# Fitting a nanobody to a DUF1858 protein

A phenylalanine in a loop marked this site on the target, a DUF1858 domain-containing protein from Clostridia. The starting nanobody surrounded its ring with CDR1, CDR2 and framework side chains, while CDR3 lay against nearby helices.

Target sequence: MLIQSNMTLLSIVGEYPQTESVFREYDDVVGDCLLCKNLFDTVEFVSKEYPIDEEDLLCKLNEAVEKDVPQDF

Starting nanobody: QVQLVESGGGLVQAGGSLRLSCAASGINLADANNGWYRQAPGKERELVAGIYKEDGRTYYADSVKGRFTISRDNAKNTVYLQMNSLKPEDTAVYYCAAVDVGFRLKIYWGQGTQVTVSS

The two are predicted to dock like this:
């Protein structure tokens, strides 16, 4: 897996800009802007701090990175 | 136009100190989360230190805790990294980053400043 639980939110969105929309899905659960308040925190930390399922978040993040499927023309 | 300019790098002996500066124009650093990254040859870029916009809370990588201090001077629109007790493994190009999360996330990078720690 490209994205792991010990990576910070900043390193994830900086390397993979498409993951921003995944993190924003959790803003309602957090009740705030997750990227604003936890930018330097790890996926593991935010999953313990908030009612966020770590495995579900990692799955969504890695799916977002892996969705670029080339099409032949 | 946003511009981040790093300065303060150089050659220093192990155990020495350096203070890096990141002066910004075109963006108010107080409105962004600010960070320092470093990249040594053949290695991935590593987040070294960060400071949050909203509460000024700080982050440090384990490798630099107790030795490095990030700070911000809003009047000068400048972020600093004080580096004490430098080790050869701290040798890298150091980059300032400003992260405007806002409605759409934007990351601004400086051009970097070289830090070389000799043993």
């Amino acid at each position: 897996m490209l994205i792991q639980s010990n990576m910070t939110l900043l390193s994830i969105v900086g390397e993979y800009p498409q993951t921003e929309s995944v993190f924003r899905e959790y803003d309602d659960v957090v009740g705030d802007c997750l990227l604003c308040k936890n930018l330097f925190d790890t996926v593991e930390f935010v999953s313990k701090e908030y009612p966020i399922d770590e495995e579900d978040l990692l799955c969504k993040l890695n799916e977002a990175v892996e969705k670029d499927v080339p099409q032949d023309f | 136009q946003v511009q981040l300019v790093e300065s303060g790098g150089g050659l220093v002996q192990a155990g020495g100190s350096l203070r890096l500066s990141c002066a910004a124009s075109g963006i108010n650093l107080a409105d962004a989360n600010n960070g320092w990254y470093r990249q040594a040859p053949g290695k991935e870029r590593e987040l070294v230190a960060g400071i949050y916009k909203e509460d000024g809370r700080t982050y440090y990588a384990d490798s630099v805790k107790g030795r490095f201090t990030i700070s911000r001077d809003n009047a000068k629109n400048t972020v600093y990294l004080q580096m004490n007790s430098l080790k050869p493994e701290d040798t890298a190009v150091y980059y300032c980053a400003a992260v405007d999360v806002g409605f759409r996330l934007k990351i601004y990078w400086g051009q970097g400043t070289q830090v070389t720690v000799s043993s």

Every structure and every effect on binding below came from a computed model of the interface, and none was measured. Numbering runs sequentially along each chain, without an antibody scheme. All swaps were made in the binder, each time on the best design so far, called the baseline.

## The Phe40 rim and the helices under CDR3

With Y59S+I107T in place, predicted binding stayed about level. In CDR2, serine gave up Tyr59's packing on target Phe40, while Thr107 in CDR3 settled against target Leu10. The loss and gain may have offset each other, and the baseline stood.

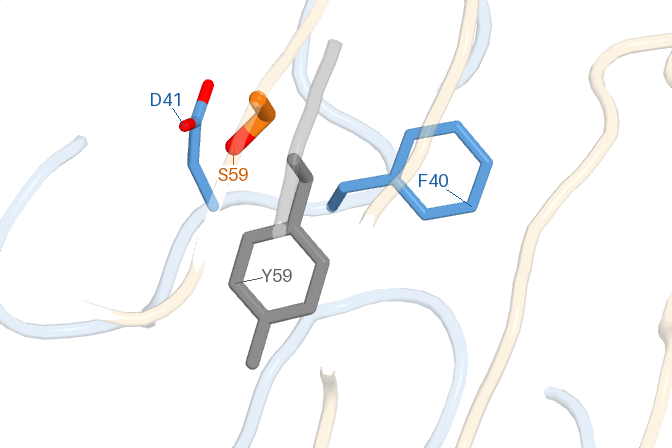
Y59S beside target Phe40 and Asp41, with the old side chain gray, the new one orange and target residues blue. Throughout, dashed lines are the polar contacts of just the one model drawn; the description keeps to bonds found in a majority of the models.

V101E likely made a poorer binder than the baseline. Val101 in CDR3 had rested on target Leu35 and Cys36, its backbone hydrogen-bonded to target Arg24. Glutamate kept only the Cys36 contact, and binder Gly102 also lost its bond to Arg24. A charge probably suited this nonpolar patch badly.

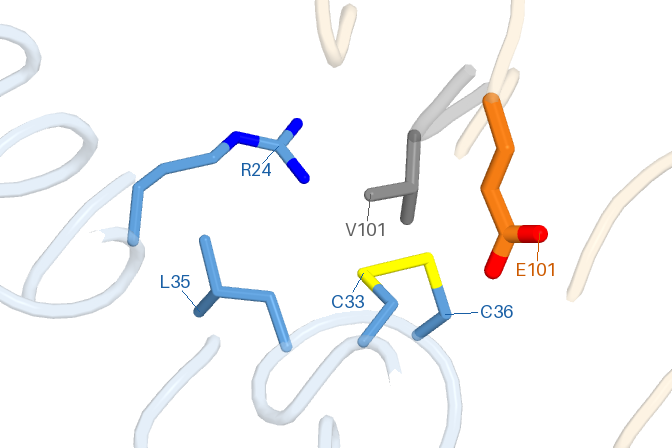
V101E near target Arg24, Leu35 and Cys36.

Relative to the baseline, I107P gave a far poorer predicted binder. Ile107 had only grazed target Leu10 and Gly14, yet the mutant could not be placed reliably. Proline, which restricts the backbone, may have distorted the base of CDR3.

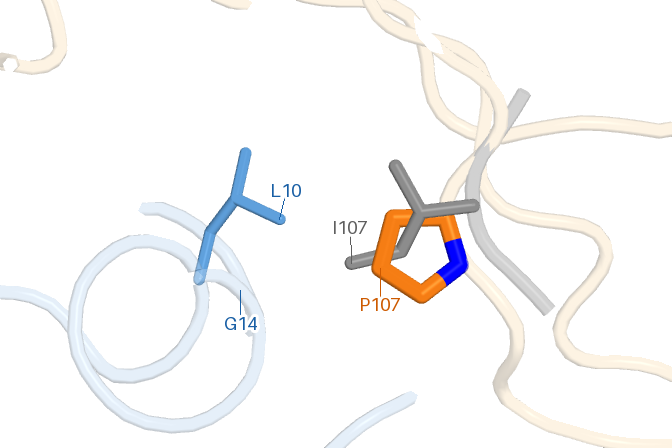
I107P near target Leu10 and Gly14.

The V99I mutant was expected to bind more avidly, and became the baseline. This CDR3 position kept target Leu39 but left target Leu10, and binder Val101 now reached Leu39 too. Elsewhere, binder Asn33 lost its contacts with target Cys36 and Phe40, and binder Tyr37 left Leu10. A snugger fit around Leu39 perhaps outweighed those losses.

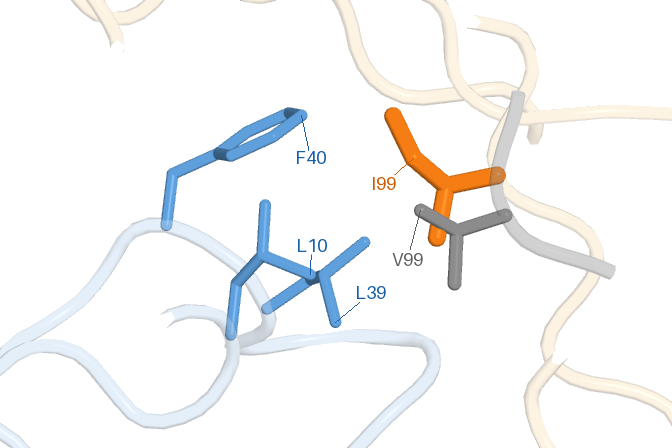
V99I among target Leu10, Leu39 and Phe40.

I'd call V101P+F103W+L105R a heavy loser for predicted binding. No dependable bound arrangement emerged. Binder Val101 and Phe103 had made backbone hydrogen bonds to target Arg24, and binder Leu105 had covered target Val13. Proline's rigidity, tryptophan's bulk or arginine's charge could each have upset this stretch of CDR3.

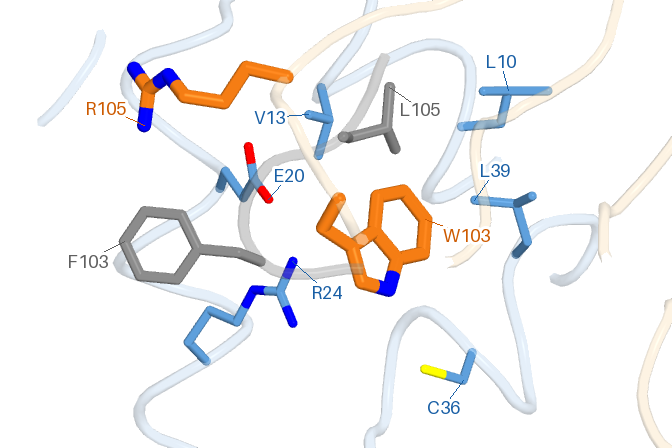
L105R and F103W, laid onto the earlier design's pose, near target Val13, Glu20 and Arg24.

With V101T in place, modelled binding fell. Threonine retained valine's backbone bond to target Arg24 and its packing against target Leu35, Cys36 and Leu39, so the contacts did not explain the drop. A hydroxyl on that nonpolar patch may have carried a cost in this baseline.

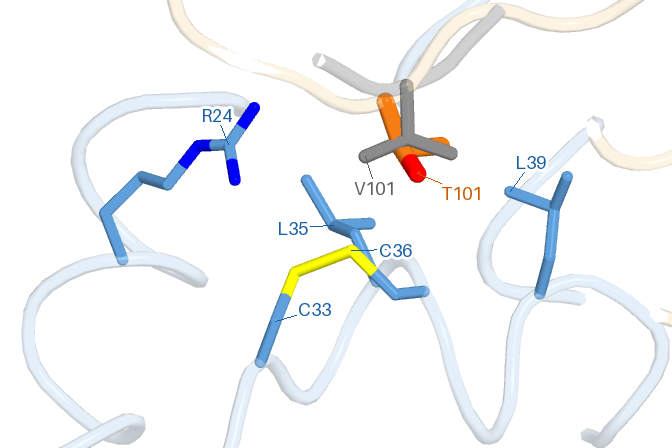
V101T beside target Arg24, Leu35, Cys36 and Leu39.

## CDR2 and the target's Lys37 to Asp41 stretch

Y52D+V101P likely produced a far poorer binder than the baseline. Tyr52 in CDR2 had lain along target Lys37 through Phe40, hydrogen-bonding to the backbone of Leu39 and Phe40. Aspartate offered much less reach, but the complex was too uncertain to read, and the proline could equally have been responsible.

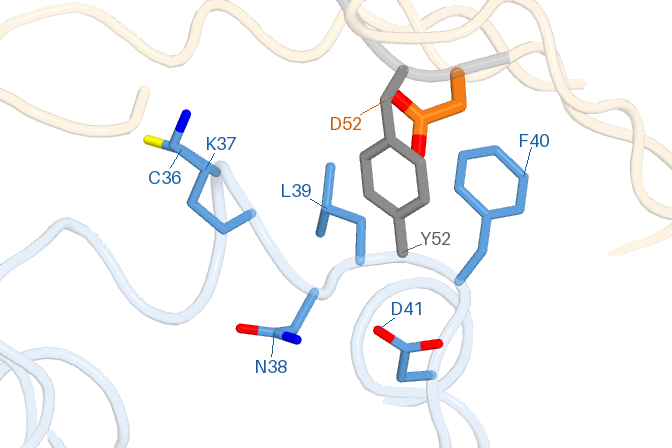
Y52D along target Cys36 through Asp41.

Compared with the baseline, Y52L+V101Y+R104Y weakened predicted binding. Leu52 still touched target Lys37 and Phe40 but lost tyrosine's hydrogen bonds. In CDR3, Tyr101 bonded to target Glu20 while the loop lost backbone bonds to target Arg24 and Glu20, suggesting that the larger ring had displaced it. Binder position 104 remained peripheral.

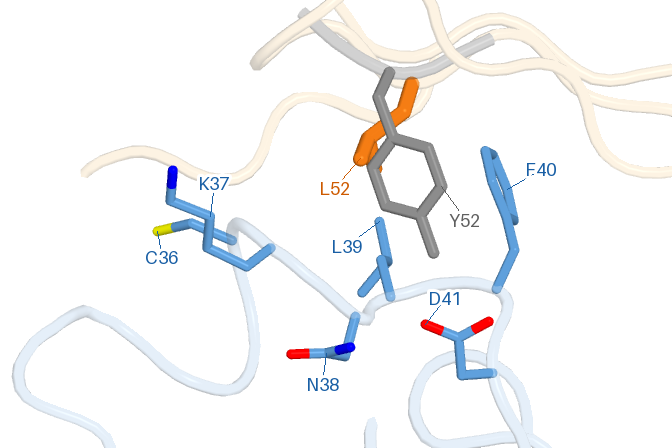
Y52L along target Cys36 through Asp41.

The Y52R+I99A mutant was expected to bind far less avidly. Arg52 held only target Lys37, and Ala99 scarcely reached target Leu39. Binder Arg57 also lost its hydrogen bond to the Lys37 backbone and its salt bridge with target Asp41, possibly pushed aside by the new positive charge.

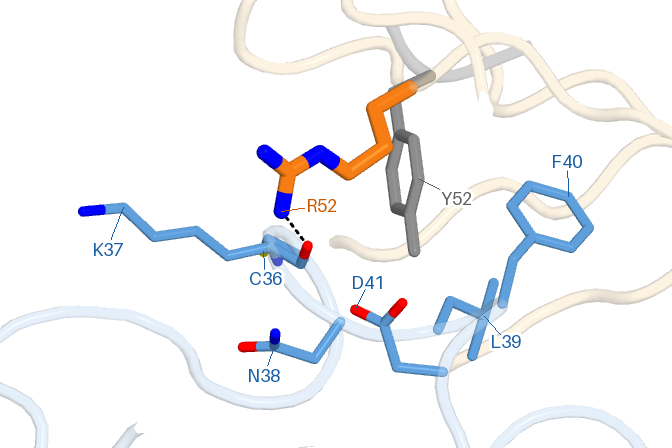
Y52R along target Cys36 through Asp41.

I'd rate R57M+R104F a major loss for computed binding. Methionine could replace neither of Arg57's polar links to target Lys37 and Asp41, and found no lasting contact. Because binder position 104 only skimmed the target before and after, losing Arg57 was the likelier cause, though it was not tested alone.

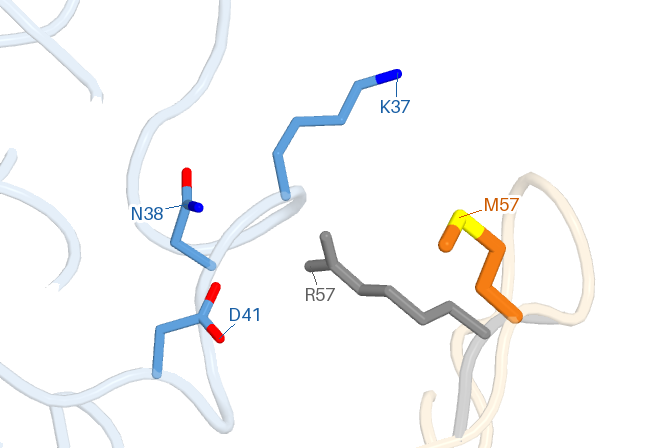
R57M near target Lys37, Asn38 and Asp41.

With E54V in place, predicted binding hardly moved, and the baseline was retained. Glu54 in CDR2 gave up a salt bridge with target Lys37, and valine merely brushed target Cys36. Salt bridges can be worth little when water serves both charges nearly as well.

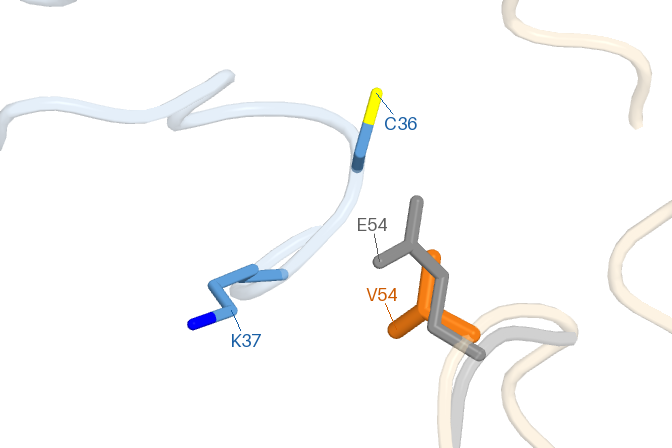
E54V beside target Cys36 and Lys37.

Y52Q+L105F likely made a better binder, and both swaps entered the baseline. Gln52 hydrogen-bonded to the backbone of target Lys37 and Leu39 while still touching target Phe40. Phe105 kept leucine's contact with target Val13 and backbone bond to target Glu20, and spread across target Leu10, Gly14 and Glu20. An amide plausibly suited the exposed backbone, and a broad ring the helical surface.

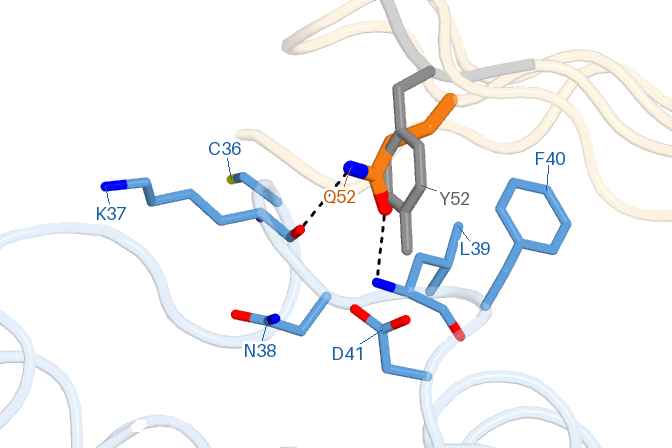
Y52Q along target Cys36 through Asp41.

## Around target Asp32, Cys36 and Phe40

Relative to the new baseline, G102R gave a roughly equivalent predicted binder and was not kept. The backbone bond to target Arg24 survived, and arginine added a contact with target Cys36, apparently finding room but little reward.

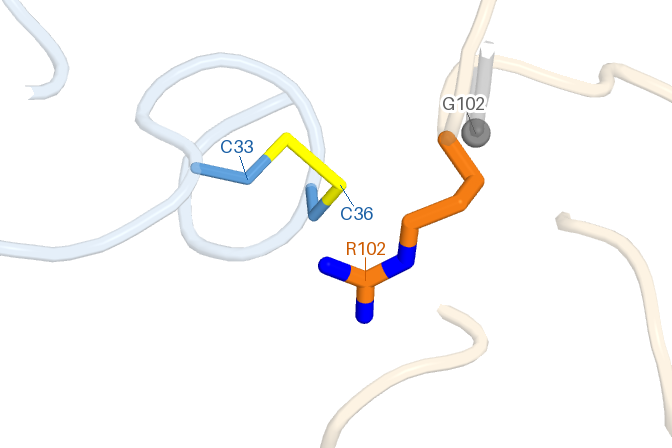
G102R near target Cys33 and Cys36.

The Q52Y+E54V mutant was expected to bind less avidly. Tyrosine regained its former contacts but lacked glutamine's bond to the target Lys37 backbone. Valine removed both a negative charge near target Asp32 and packing on Lys37. Since E54V had been neutral earlier, this pointed tentatively to a preference for glutamine at 52.

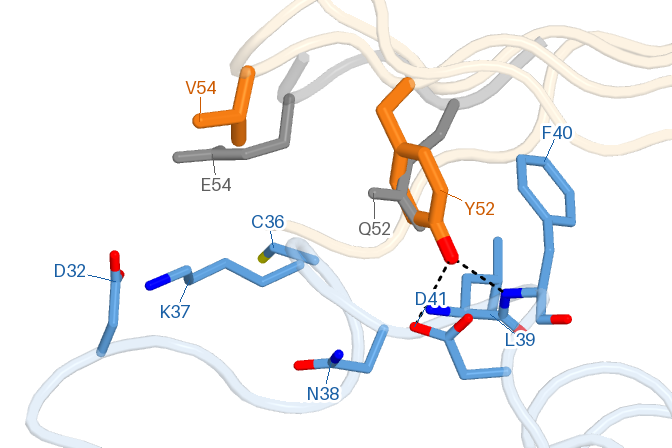
Q52Y and E54V near target Asp32 and Cys36 through Asp41.

I'd call G50N+Y59W+R104V a severe setback for predicted binding. The mutant had no trustworthy placement. In CDR2, Gly50 had lightly touched target Phe40 and Tyr59 had leaned on it, so enlarging both may have crowded the ring. A contribution from losing binder Arg104, near target Glu20, could not be excluded.

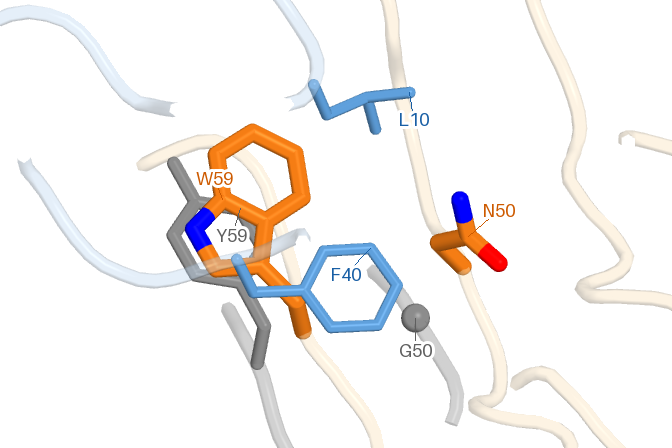
G50N and Y59W near target Leu10 and Phe40.

With N33I in place, modelled binding fell sharply. Asn33 in CDR1 had touched target Leu39, and isoleucine added target Cys36 and Phe40. However, binder Gln52 lost its bond to the Leu39 backbone, and both it and binder Glu54 stopped packing against target Lys37. The extra local contact seemingly came at CDR2's expense.

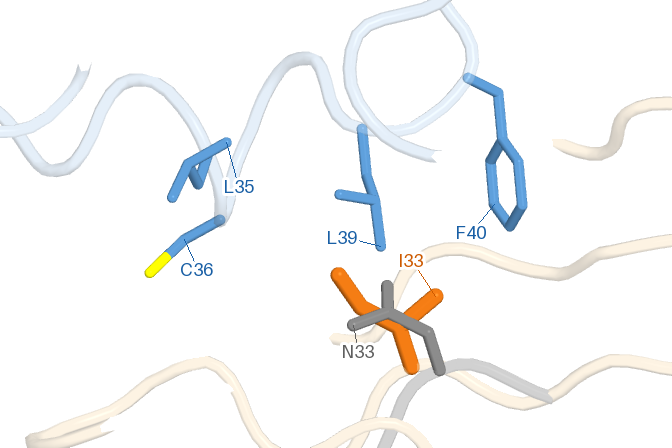
N33I among target Leu35, Cys36, Leu39 and Phe40.

I51W+V101T+G102R likely yielded a better binder, and all three swaps were carried forward. Arg102 touched target Cys36 and now formed a salt bridge with target Asp32. Thr101 kept valine's contacts, while Trp51 in CDR2, like isoleucine, only grazed target Phe40. On their own, V101T had lowered predicted binding in an earlier baseline and G102R had been neutral. The gain may therefore have depended on the combination, or on an indirect effect of tryptophan.

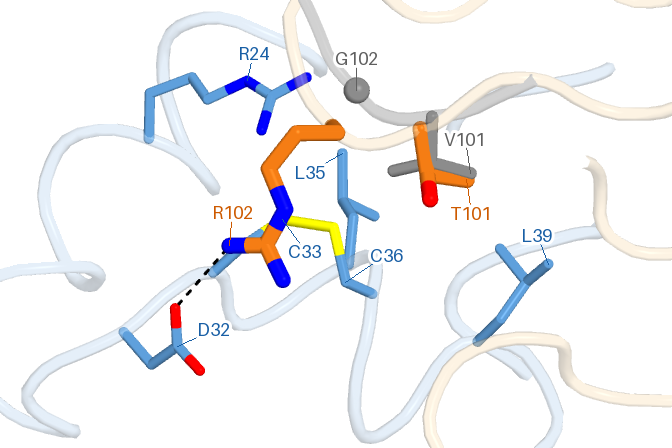
V101T and G102R near target Arg24, Asp32, Leu35, Cys36 and Leu39.

Against this baseline, E54V again gave an about equivalent predicted binder and was left out. It traded contact with target Cys36 for target Lys37 and removed the like charge near target Asp32, suggesting that this repulsion cost little.

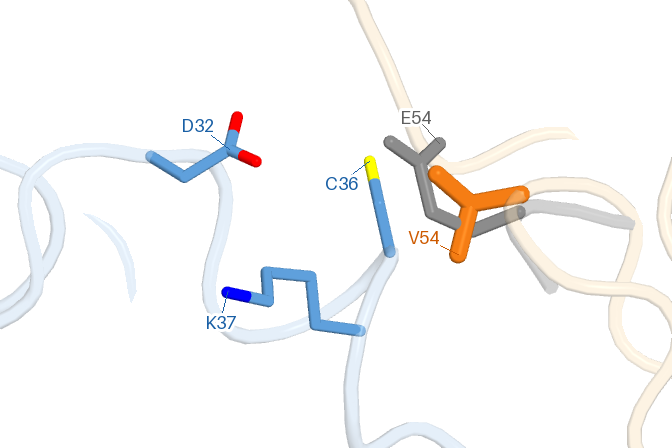
E54V near target Asp32, Cys36 and Lys37.

The N33D+I99G+R104D mutant was expected to bind far less avidly, and no credible complex was found. Glycine removed the Ile99 side chain, which by then rested on target Leu10. The aspartates put negative charge at positions that had faced the target's nonpolar Leu39 and acidic Glu20. Any of these could have contributed.

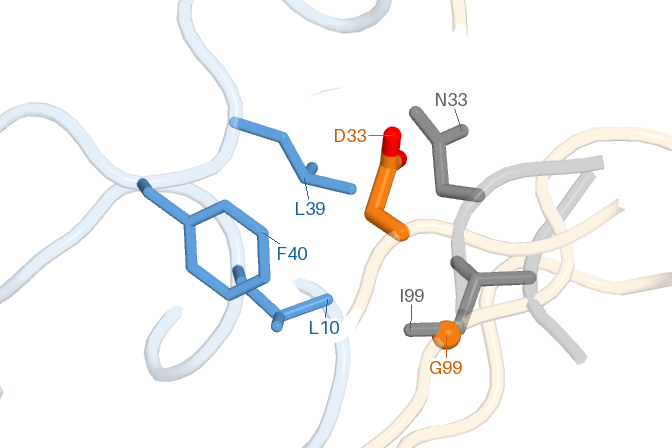
N33D and I99G near target Leu10, Leu39 and Phe40.

## The whole interface

The best design overall carried I51W+Y52Q+V99I+V101T+G102R+L105F. Its interface was confidently modelled, and it was predicted to bind far better than the start.

Final nanobody: QVQLVESGGGLVQAGGSLRLSCAASGINLADANNGWYRQAPGKERELVAGWQKEDGRTYYADSVKGRFTISRDNAKNTVYLQMNSLKPEDTAVYYCAAIDTRFRFKIYWGQGTQVTVSS

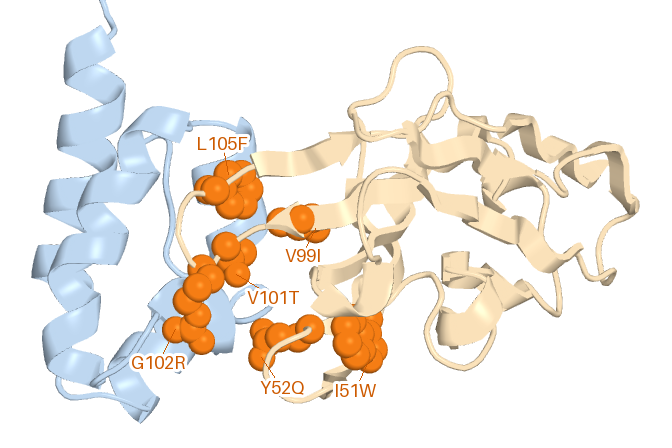
The final complex, with the target pale blue, the binder pale orange and side chains that differ from the start as orange spheres.

Along the target's Lys37 to Asp41 stretch, the predictions favored polar partners in CDR2: Gln52 for the backbone, and Arg57 for both the backbone and Asp41. Beside them, binder Asn33 fared much better than isoleucine, and binder Leu47 and Tyr59 flanked target Phe40.

In CDR3, they favored nonpolar bulk, with Ile99 near target Leu10 and Leu39, and Phe105, gained together with Gln52, against target Val13 and its neighbors. Binder position 101 suited a compact, branched side chain, with the loop's backbone bonds to target Arg24 and Glu20 intact. Threonine was favored there only alongside binder Trp51 and Arg102, the latter paired with target Asp32. Binder position 54 accepted either glutamate or valine.

The predictions argued against proline at 107, glutamate at 101, and extra packing that cost CDR2 its hydrogen bonds. Less certainly, because the swaps came in groups, they also disfavored proline or a large ring at 101, shrinking position 99, removing Arg57 and crowding target Phe40.